# Designing a minibinder against TusB

The target is the sulfurtransferase complex subunit TusB from a Poribacteria bacterium.

Target sequence: MKVLHIVRRPDDAYAMEMIAAQDSSHDLRVAFIQDGVFRPTAPTATRYVVEEDCVARGVEAAAESVTHEQLVDLIFDSDRVISW

Starting binder sequence: NRDIFKNLQPPPPNQLLIEIQVDPGEDPEERLADMLSILGLADPKDLASPDVKSRLKARGKTVLVIRVYADKGNLVIELKLADGKVTKTKIPQQ

Predicted complex (target, then binder):
Amino acid sequence: MKVLHIVRRPDDAYAMEMIAAQDSSHDLRVAFIQDGVFRPTAPTATRYVVEEDCVARGVEAAAESVTHEQLVDLIFDSDRVISW
Amino acid sequence: NRDIFKNLQPPPPNQLLIEIQVDPGEDPEERLADMLSILGLADPKDLASPDVKSRLKARGKTVLVIRVYADKGNLVIELKLADGKVTKTKIPQQ
């Protein structure tokens, strides 16, 4: 199952704990949006940052960069999305 | 923020399931509207209308999780409440 997590905040420890506890048999992805682009770290998942949010905050992308349109594509490519 | 991973269920066949975690103190209607706007699924003004608010039935209850999926031309919104109840609202898609 393809699961996308969307994380809005840096240092969201609860979201990271829940992601780490998820069954590794799933295809796990994390998209960091808004202030989440400041600290885009996650255990065991493929990580993305939204390019527009990085530019607006003056930060260099520290994970694979996706545009807003590509984020929408990631969402619709998923079987389940969890927004934190 | 709860036991979402314990209750991870398969989505309805051929349909995306979106689950939105509602933090303490967040307005669940506003949280939903923001997510749907990202997806281009709803105009935020339409979700603020009294008719939509009535259908969401979130008034006066603490909402923990919002689940969103499409079913037979309707947008389905399910609310998991702090008292353990689950409500379902169907909104015709345009």

All structures and binding effects described here come from computation, not measurement.

## The second helix and the paired strand

The p.Phe5Tyr, p.Arg31Glu variant probably binds less strongly than the starting design, our first incumbent. Binder position 5 makes no steady contact either way. In the binder's second helix, Arg31 lies against target Arg8 despite their like charges and hydrogen-bonds to target Ser83 and Trp84. Glutamate forms a salt bridge with Arg8, but those hydrogen bonds vanish, as does binder Asp23's bridge to Arg8. The exchange may be a poor one, though neither mutation is tested alone.

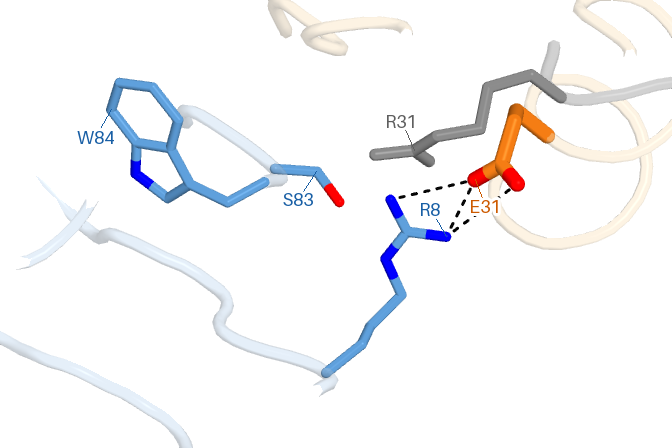
The p.Arg31Glu site with target Arg8, Ser83 and Trp84, showing the old side chain in gray, the new in orange and target residues in blue. In every panel, a dashed line is a polar contact in that particular model; the text counts only contacts that most of the models share.

For p.Arg55Lys, predicted binding is about unchanged. Neither positive side chain steadily touches the target from the binder's fourth helix, so the incumbent stays.

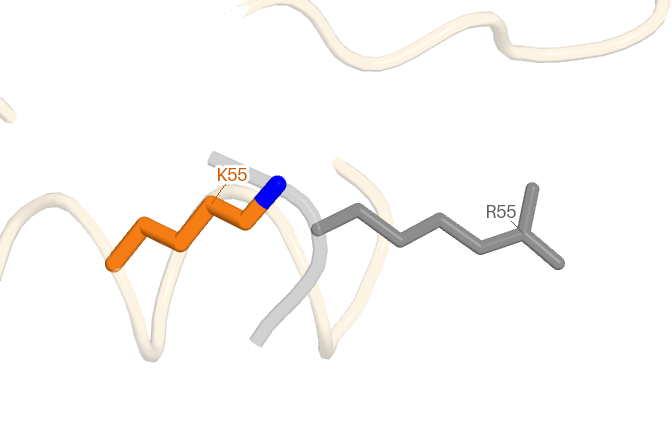
The p.Arg55Lys site, with the old binder laid onto the new pose and no target residue close enough to draw.

With p.Leu17Glu and p.Arg31Val, expected affinity holds roughly steady, and neither is kept. Binder residue 17 lies in the first strand, which pairs with the target through backbone hydrogen bonds. Glutamate keeps the bond to target Val81, loses that to Asp79 and gains a salt bridge with Arg80. Binder Val31 loses arginine's hydrogen bonds and only grazes target Arg8. Gains and losses may cancel.

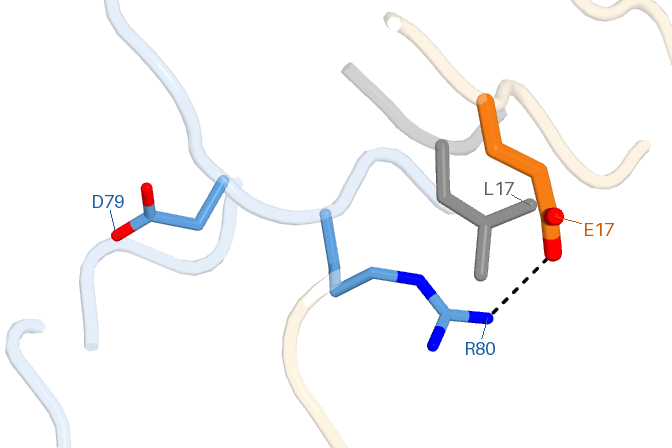
The p.Leu17Glu site with target Asp79 and Arg80.

The p.Leu17Met, p.Glu26Arg variant probably binds far less strongly. It cannot be placed reliably on the target, so its contacts are unknown. Binder Glu26, in a loop, had a salt bridge with target Arg8, and reversing its charge could bring repulsion. Methionine's share of the loss is unresolved.

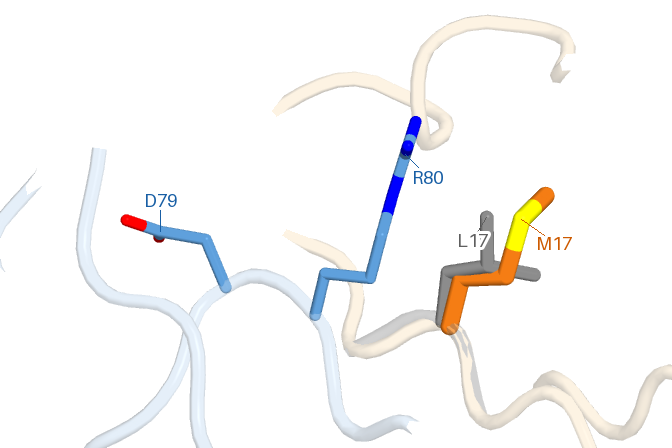
The p.Leu17Met site with target Asp79 and Arg80.

For p.Glu19Asp, p.Ser54Asn, p.Arg55Lys and p.Thr62Ser together, predicted binding improves, making this the incumbent. Binder Asp19 keeps the backbone bonds to target Val81 and Ser83, while the other three positions have no steady contact before or after. Binder Gln21 newly rests against target Ile82, but no single mutation can be credited.

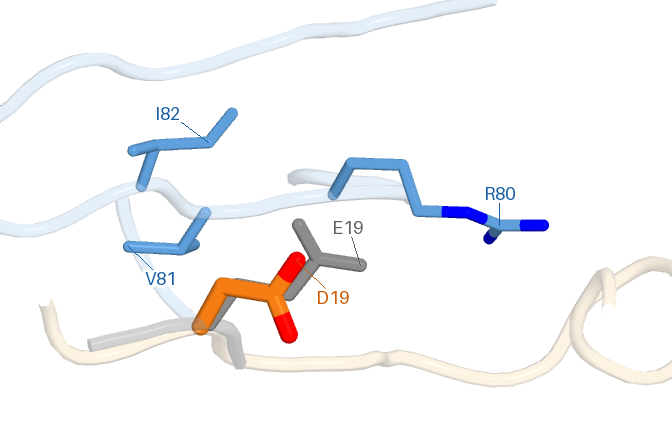
The p.Glu19Asp site with target Arg80, Val81 and Ile82.

With p.Ile18Thr, p.Gln21Glu, p.Glu26Phe and p.Leu41Phe, expected affinity falls sharply, and no dependable pose emerges. Binder Ile18 had nestled against target Val81, Gln21 against target Ile82 and Trp84, and Glu26 had paired with target Arg8; binder Leu41 had no steady partner. Making the strand more polar while removing a salt bridge could explain the loss.

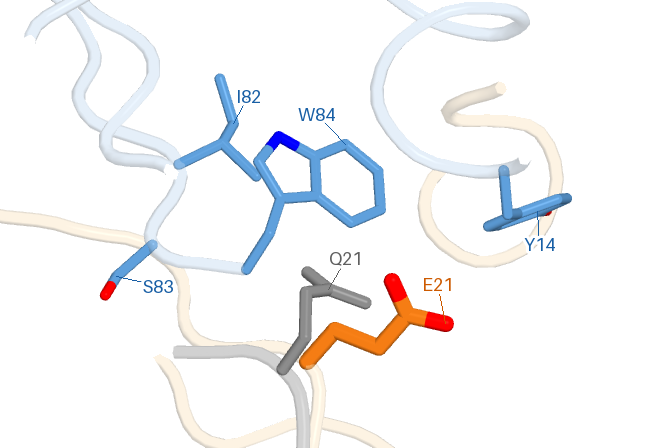
The p.Gln21Glu site with target Tyr14, Ile82, Ser83 and Trp84, the variant laid onto the earlier design's pose.

The p.Arg31Leu variant probably binds far less strongly, and its position on the target is uncertain. Leucine cannot reproduce arginine's side-chain hydrogen bonds to target Ser83, which suggests they matter. Valine was tolerated here, but alongside p.Leu17Glu, which may have compensated.

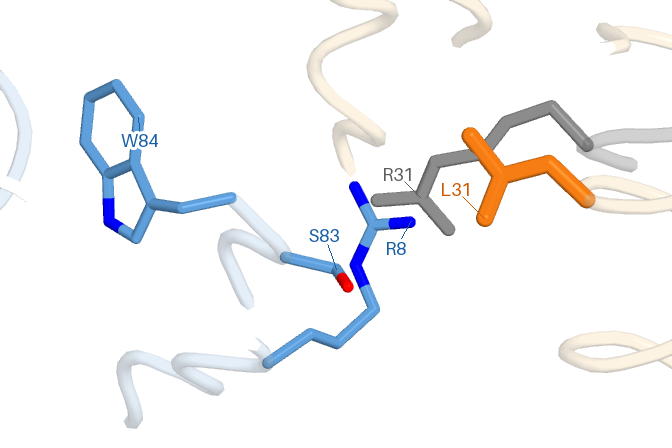
The p.Arg31Leu site with target Arg8, Ser83 and Trp84.

## The N-terminal segment and the strand beside it

For p.Gln15Met with p.Leu41Gln, predicted binding improves, and both pass into the incumbent. Binder residue 15, in the first strand, only brushes target Asp79 in either form, and loop residue 41 remains without steady contact. Elsewhere, binder Phe5 gains contacts with target Met18, Gln22 and Trp84, while binder Asp23 loses its bridge to target Arg8. Any benefit therefore seems indirect.

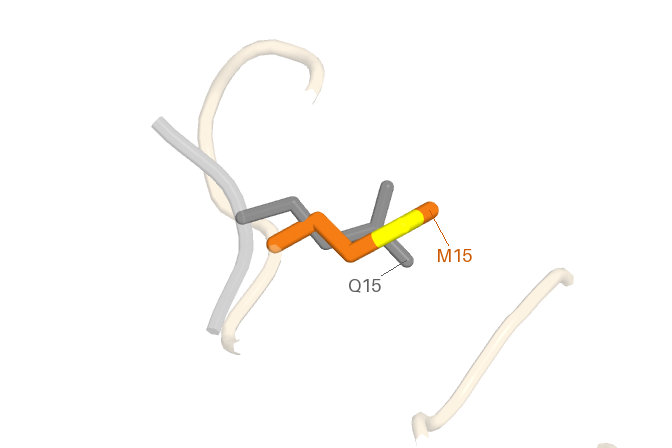
The p.Gln15Met site, with no target residue close enough to draw.

With p.Leu8His, expected affinity drops steeply. Binder Leu8, in a loop, sits among target Met1, Val3, Gln22, His26 and Ile82, whereas histidine holds none of these contacts. Binder Phe5 also loses target Met18 and Gln22. A polar ring apparently suits this largely nonpolar patch poorly, loosening the neighboring helix too.

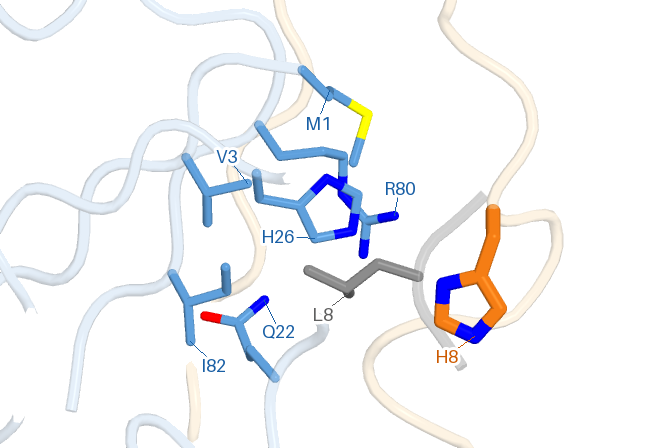
The p.Leu8His site with target Met1, Val3, Gln22, His26, Arg80 and Ile82.

The p.Met15Asn, p.Met35Thr variant probably binds far less strongly. Binder Asn15 still skims target Asp79. In the second helix, binder Met35 lightly touches target Ile6 and Ser83, and threonine reaches only Ser83. These small changes hardly explain the result, although binder Phe5 and Leu8 also lose contacts.

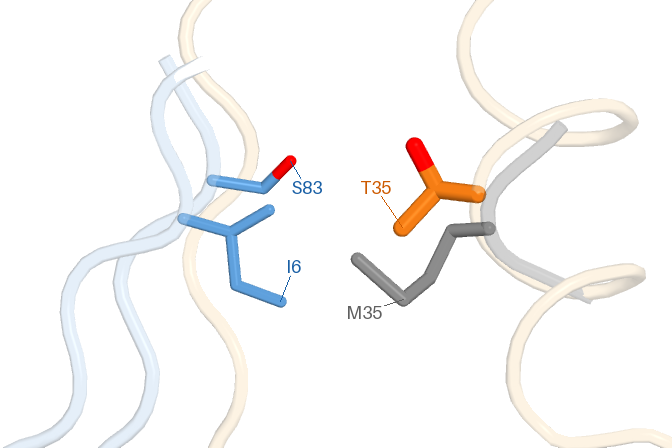
The p.Met35Thr site with target Ile6 and Ser83.

For p.Asp19Glu, predicted binding improves greatly, giving a new incumbent with the original residue restored. In this background, both acids bridge to target Arg80 and keep the backbone bonds to Val81 and Ser83. Glutamate's extra methylene may position Arg80 better: that residue gains contact with binder Leu8 and no longer sits near the like-charged binder Arg67. The earlier gain that included p.Glu19Asp may thus have come from its companions.

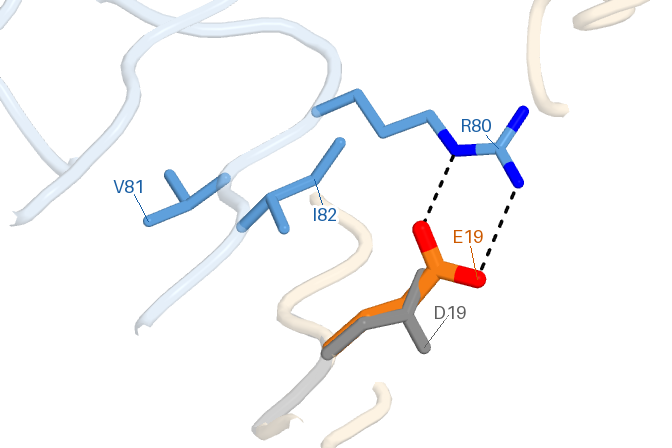
The p.Asp19Glu site with target Arg80, Val81 and Ile82.

With p.Lys6Leu, expected affinity holds about steady, so the incumbent stays. In the binder's first helix, lysine grazes target Ala21, while leucine settles against target Met18. Binder Phe5 loses Met18, however, so one nonpolar contact seems simply to replace another.

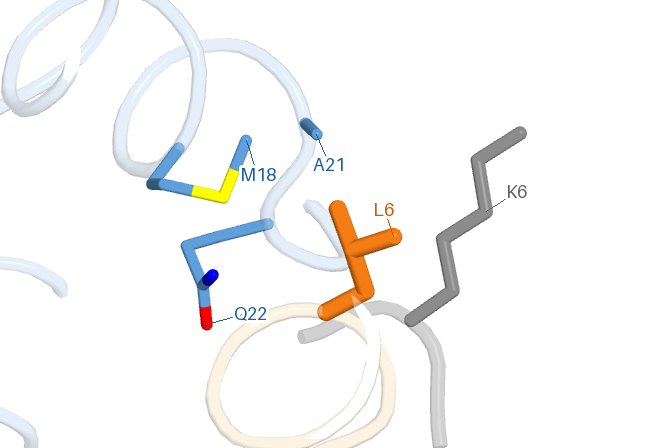
The p.Lys6Leu site with target Met18, Ala21 and Gln22.

## The outer helices, the strand and its adjoining loop

The p.Asn1Leu, p.Arg2Met, p.Ser37Met, p.Leu56Thr variant probably binds far less strongly. Binder Met2 gains firmer contact with target Met18, while positions 1 and 37 lose faint contacts with target Tyr14 and His68. In the fourth helix, threonine gives up Leu56's contact with target Phe76, and binder Val52 and Lys55 lose that ring too. Uncovering it is a plausible cause, though not an isolated one.

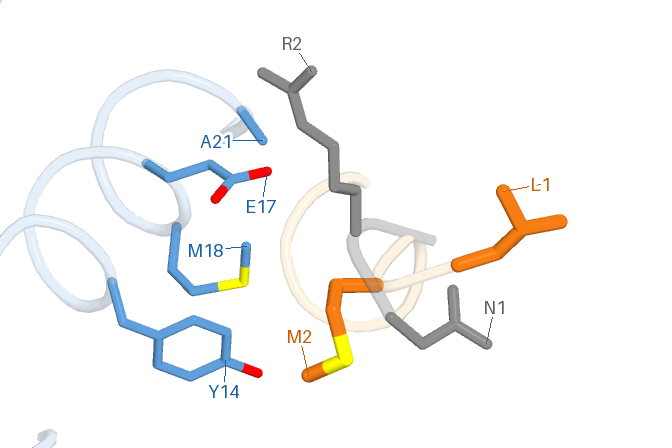
The p.Arg2Met and p.Asn1Leu sites with target Tyr14, Glu17, Met18 and Ala21.

For p.Glu19Asp with p.Arg31Lys, predicted binding weakens greatly. Binder Asp19 keeps its bridge to target Arg80, but has already compared poorly with glutamate. Binder Lys31 still hydrogen-bonds to the backbone of target Trp84, yet loses the bonds to Ser83 and the packing against Arg8. Positive charge alone seems unable to reproduce what arginine's broad, flat tip does.

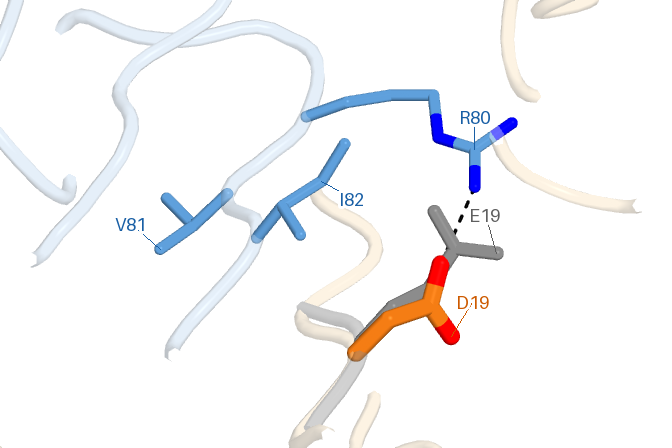
The p.Glu19Asp site with target Arg80, Val81 and Ile82.

With p.Glu19Tyr, p.Met35Ile, p.Ser37Asp and p.Leu56Ala, expected affinity falls sharply. Binder Tyr19 keeps the backbone pairing and lies against target Arg80 and Ile82, but cannot form the salt bridge. Binder Ile35 presses on target Ser83, Asp37 still grazes target His68, and Ala56 still touches target Phe76. Binder Val52 loses Phe76, and binder Arg59 its bridge to target Asp77. The lost charge pairs may outweigh the added packing.

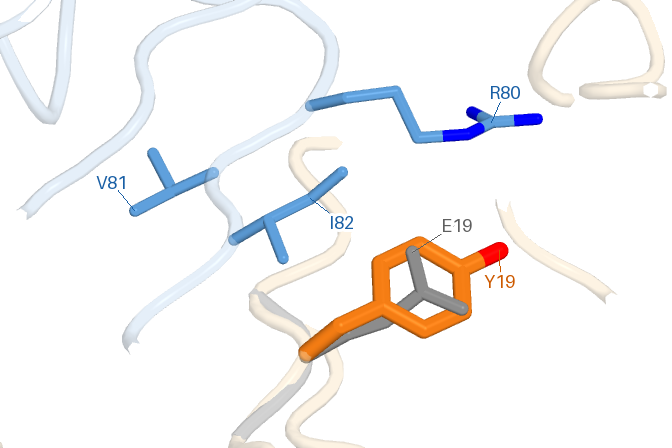
The p.Glu19Tyr site with target Arg80, Val81 and Ile82.

The p.Lys6Gln, p.Leu17Arg variant probably binds far less strongly. Binder position 6 loses only a faint contact with target Ala21. Binder Arg17 loses leucine's packing against target Arg80 and the backbone bond to Asp79, and binder Leu8 and Gln9 also part from Arg80. Repulsion between the arginines would fit the earlier tolerance of glutamate here, although both results involve a second mutation.

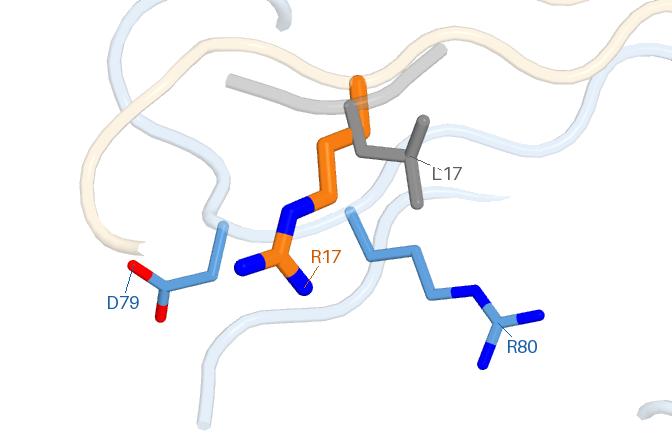
The p.Leu17Arg site with target Asp79 and Arg80.

For p.Asp23Gln, predicted binding is about unchanged, and the incumbent stays. This binder loop residue trades a salt bridge with target Arg9 for glancing contacts with target Arg8, Arg9, Asp12 and Trp84, suggesting that the bridge contributes little.

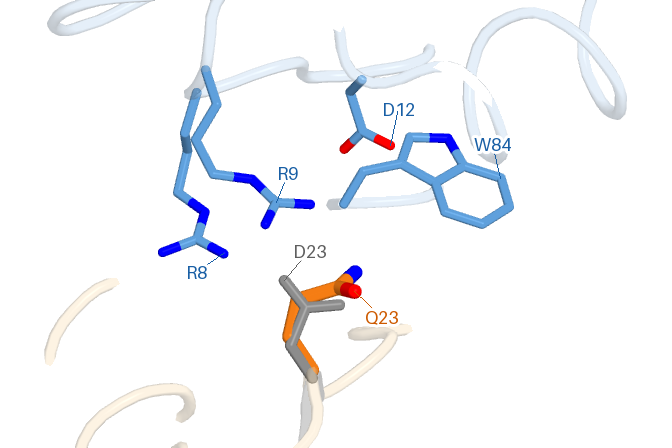
The p.Asp23Gln site with target Arg8, Arg9, Asp12 and Trp84.

## The whole interface

The best design is the incumbent established by p.Asp19Glu. It is predicted to bind far more strongly than the start, with a confidently modelled interface, and differs from it by p.Gln15Met, p.Leu41Gln, p.Ser54Asn, p.Arg55Lys and p.Thr62Ser.

Final binder sequence: NRDIFKNLQPPPPNMLLIEIQVDPGEDPEERLADMLSILGQADPKDLASPDVKNKLKARGKSVLVIRVYADKGNLVIELKLADGKVTKTKIPQQ

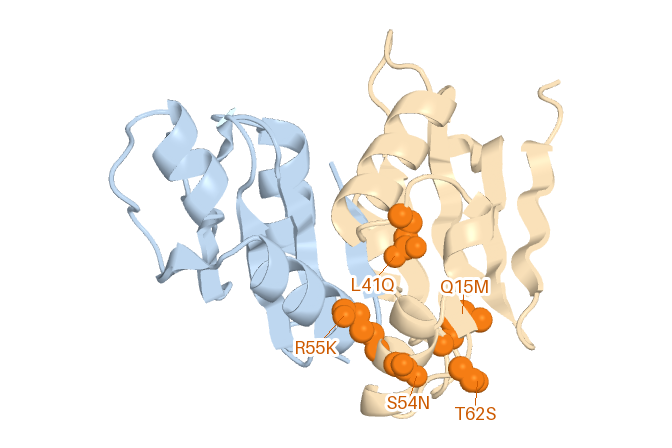
The final complex, with the target pale blue, the binder pale orange and side chains that differ from the start as orange spheres.

The predictions favor a binder strand whose backbone pairs with target Asp79, Val81 and Ser83, with nonpolar residues at binder positions 16 to 18 and glutamate at 19 reaching target Arg80. They favor arginine at binder 31 for hydrogen bonds to target Ser83 and Trp84, and probably an acid at binder 26 facing target Arg8.

Nonpolar side chains cover the flanks in these models: binder Phe5 meets target Met18, Ile82 and Trp84, binder Leu8 fills the patch by target Met1 and Ile82, and binder Leu16, Leu39, Val52 and Leu56 surround target Phe76. Binder positions 6 and 23 appear to allow some freedom.

The single mutations argue most clearly against histidine at binder 8, aspartate at 19 and leucine at 31. Combined mutations also caution, less certainly, against positive charge at binder 17 or 26 and against smaller side chains beside target Phe76.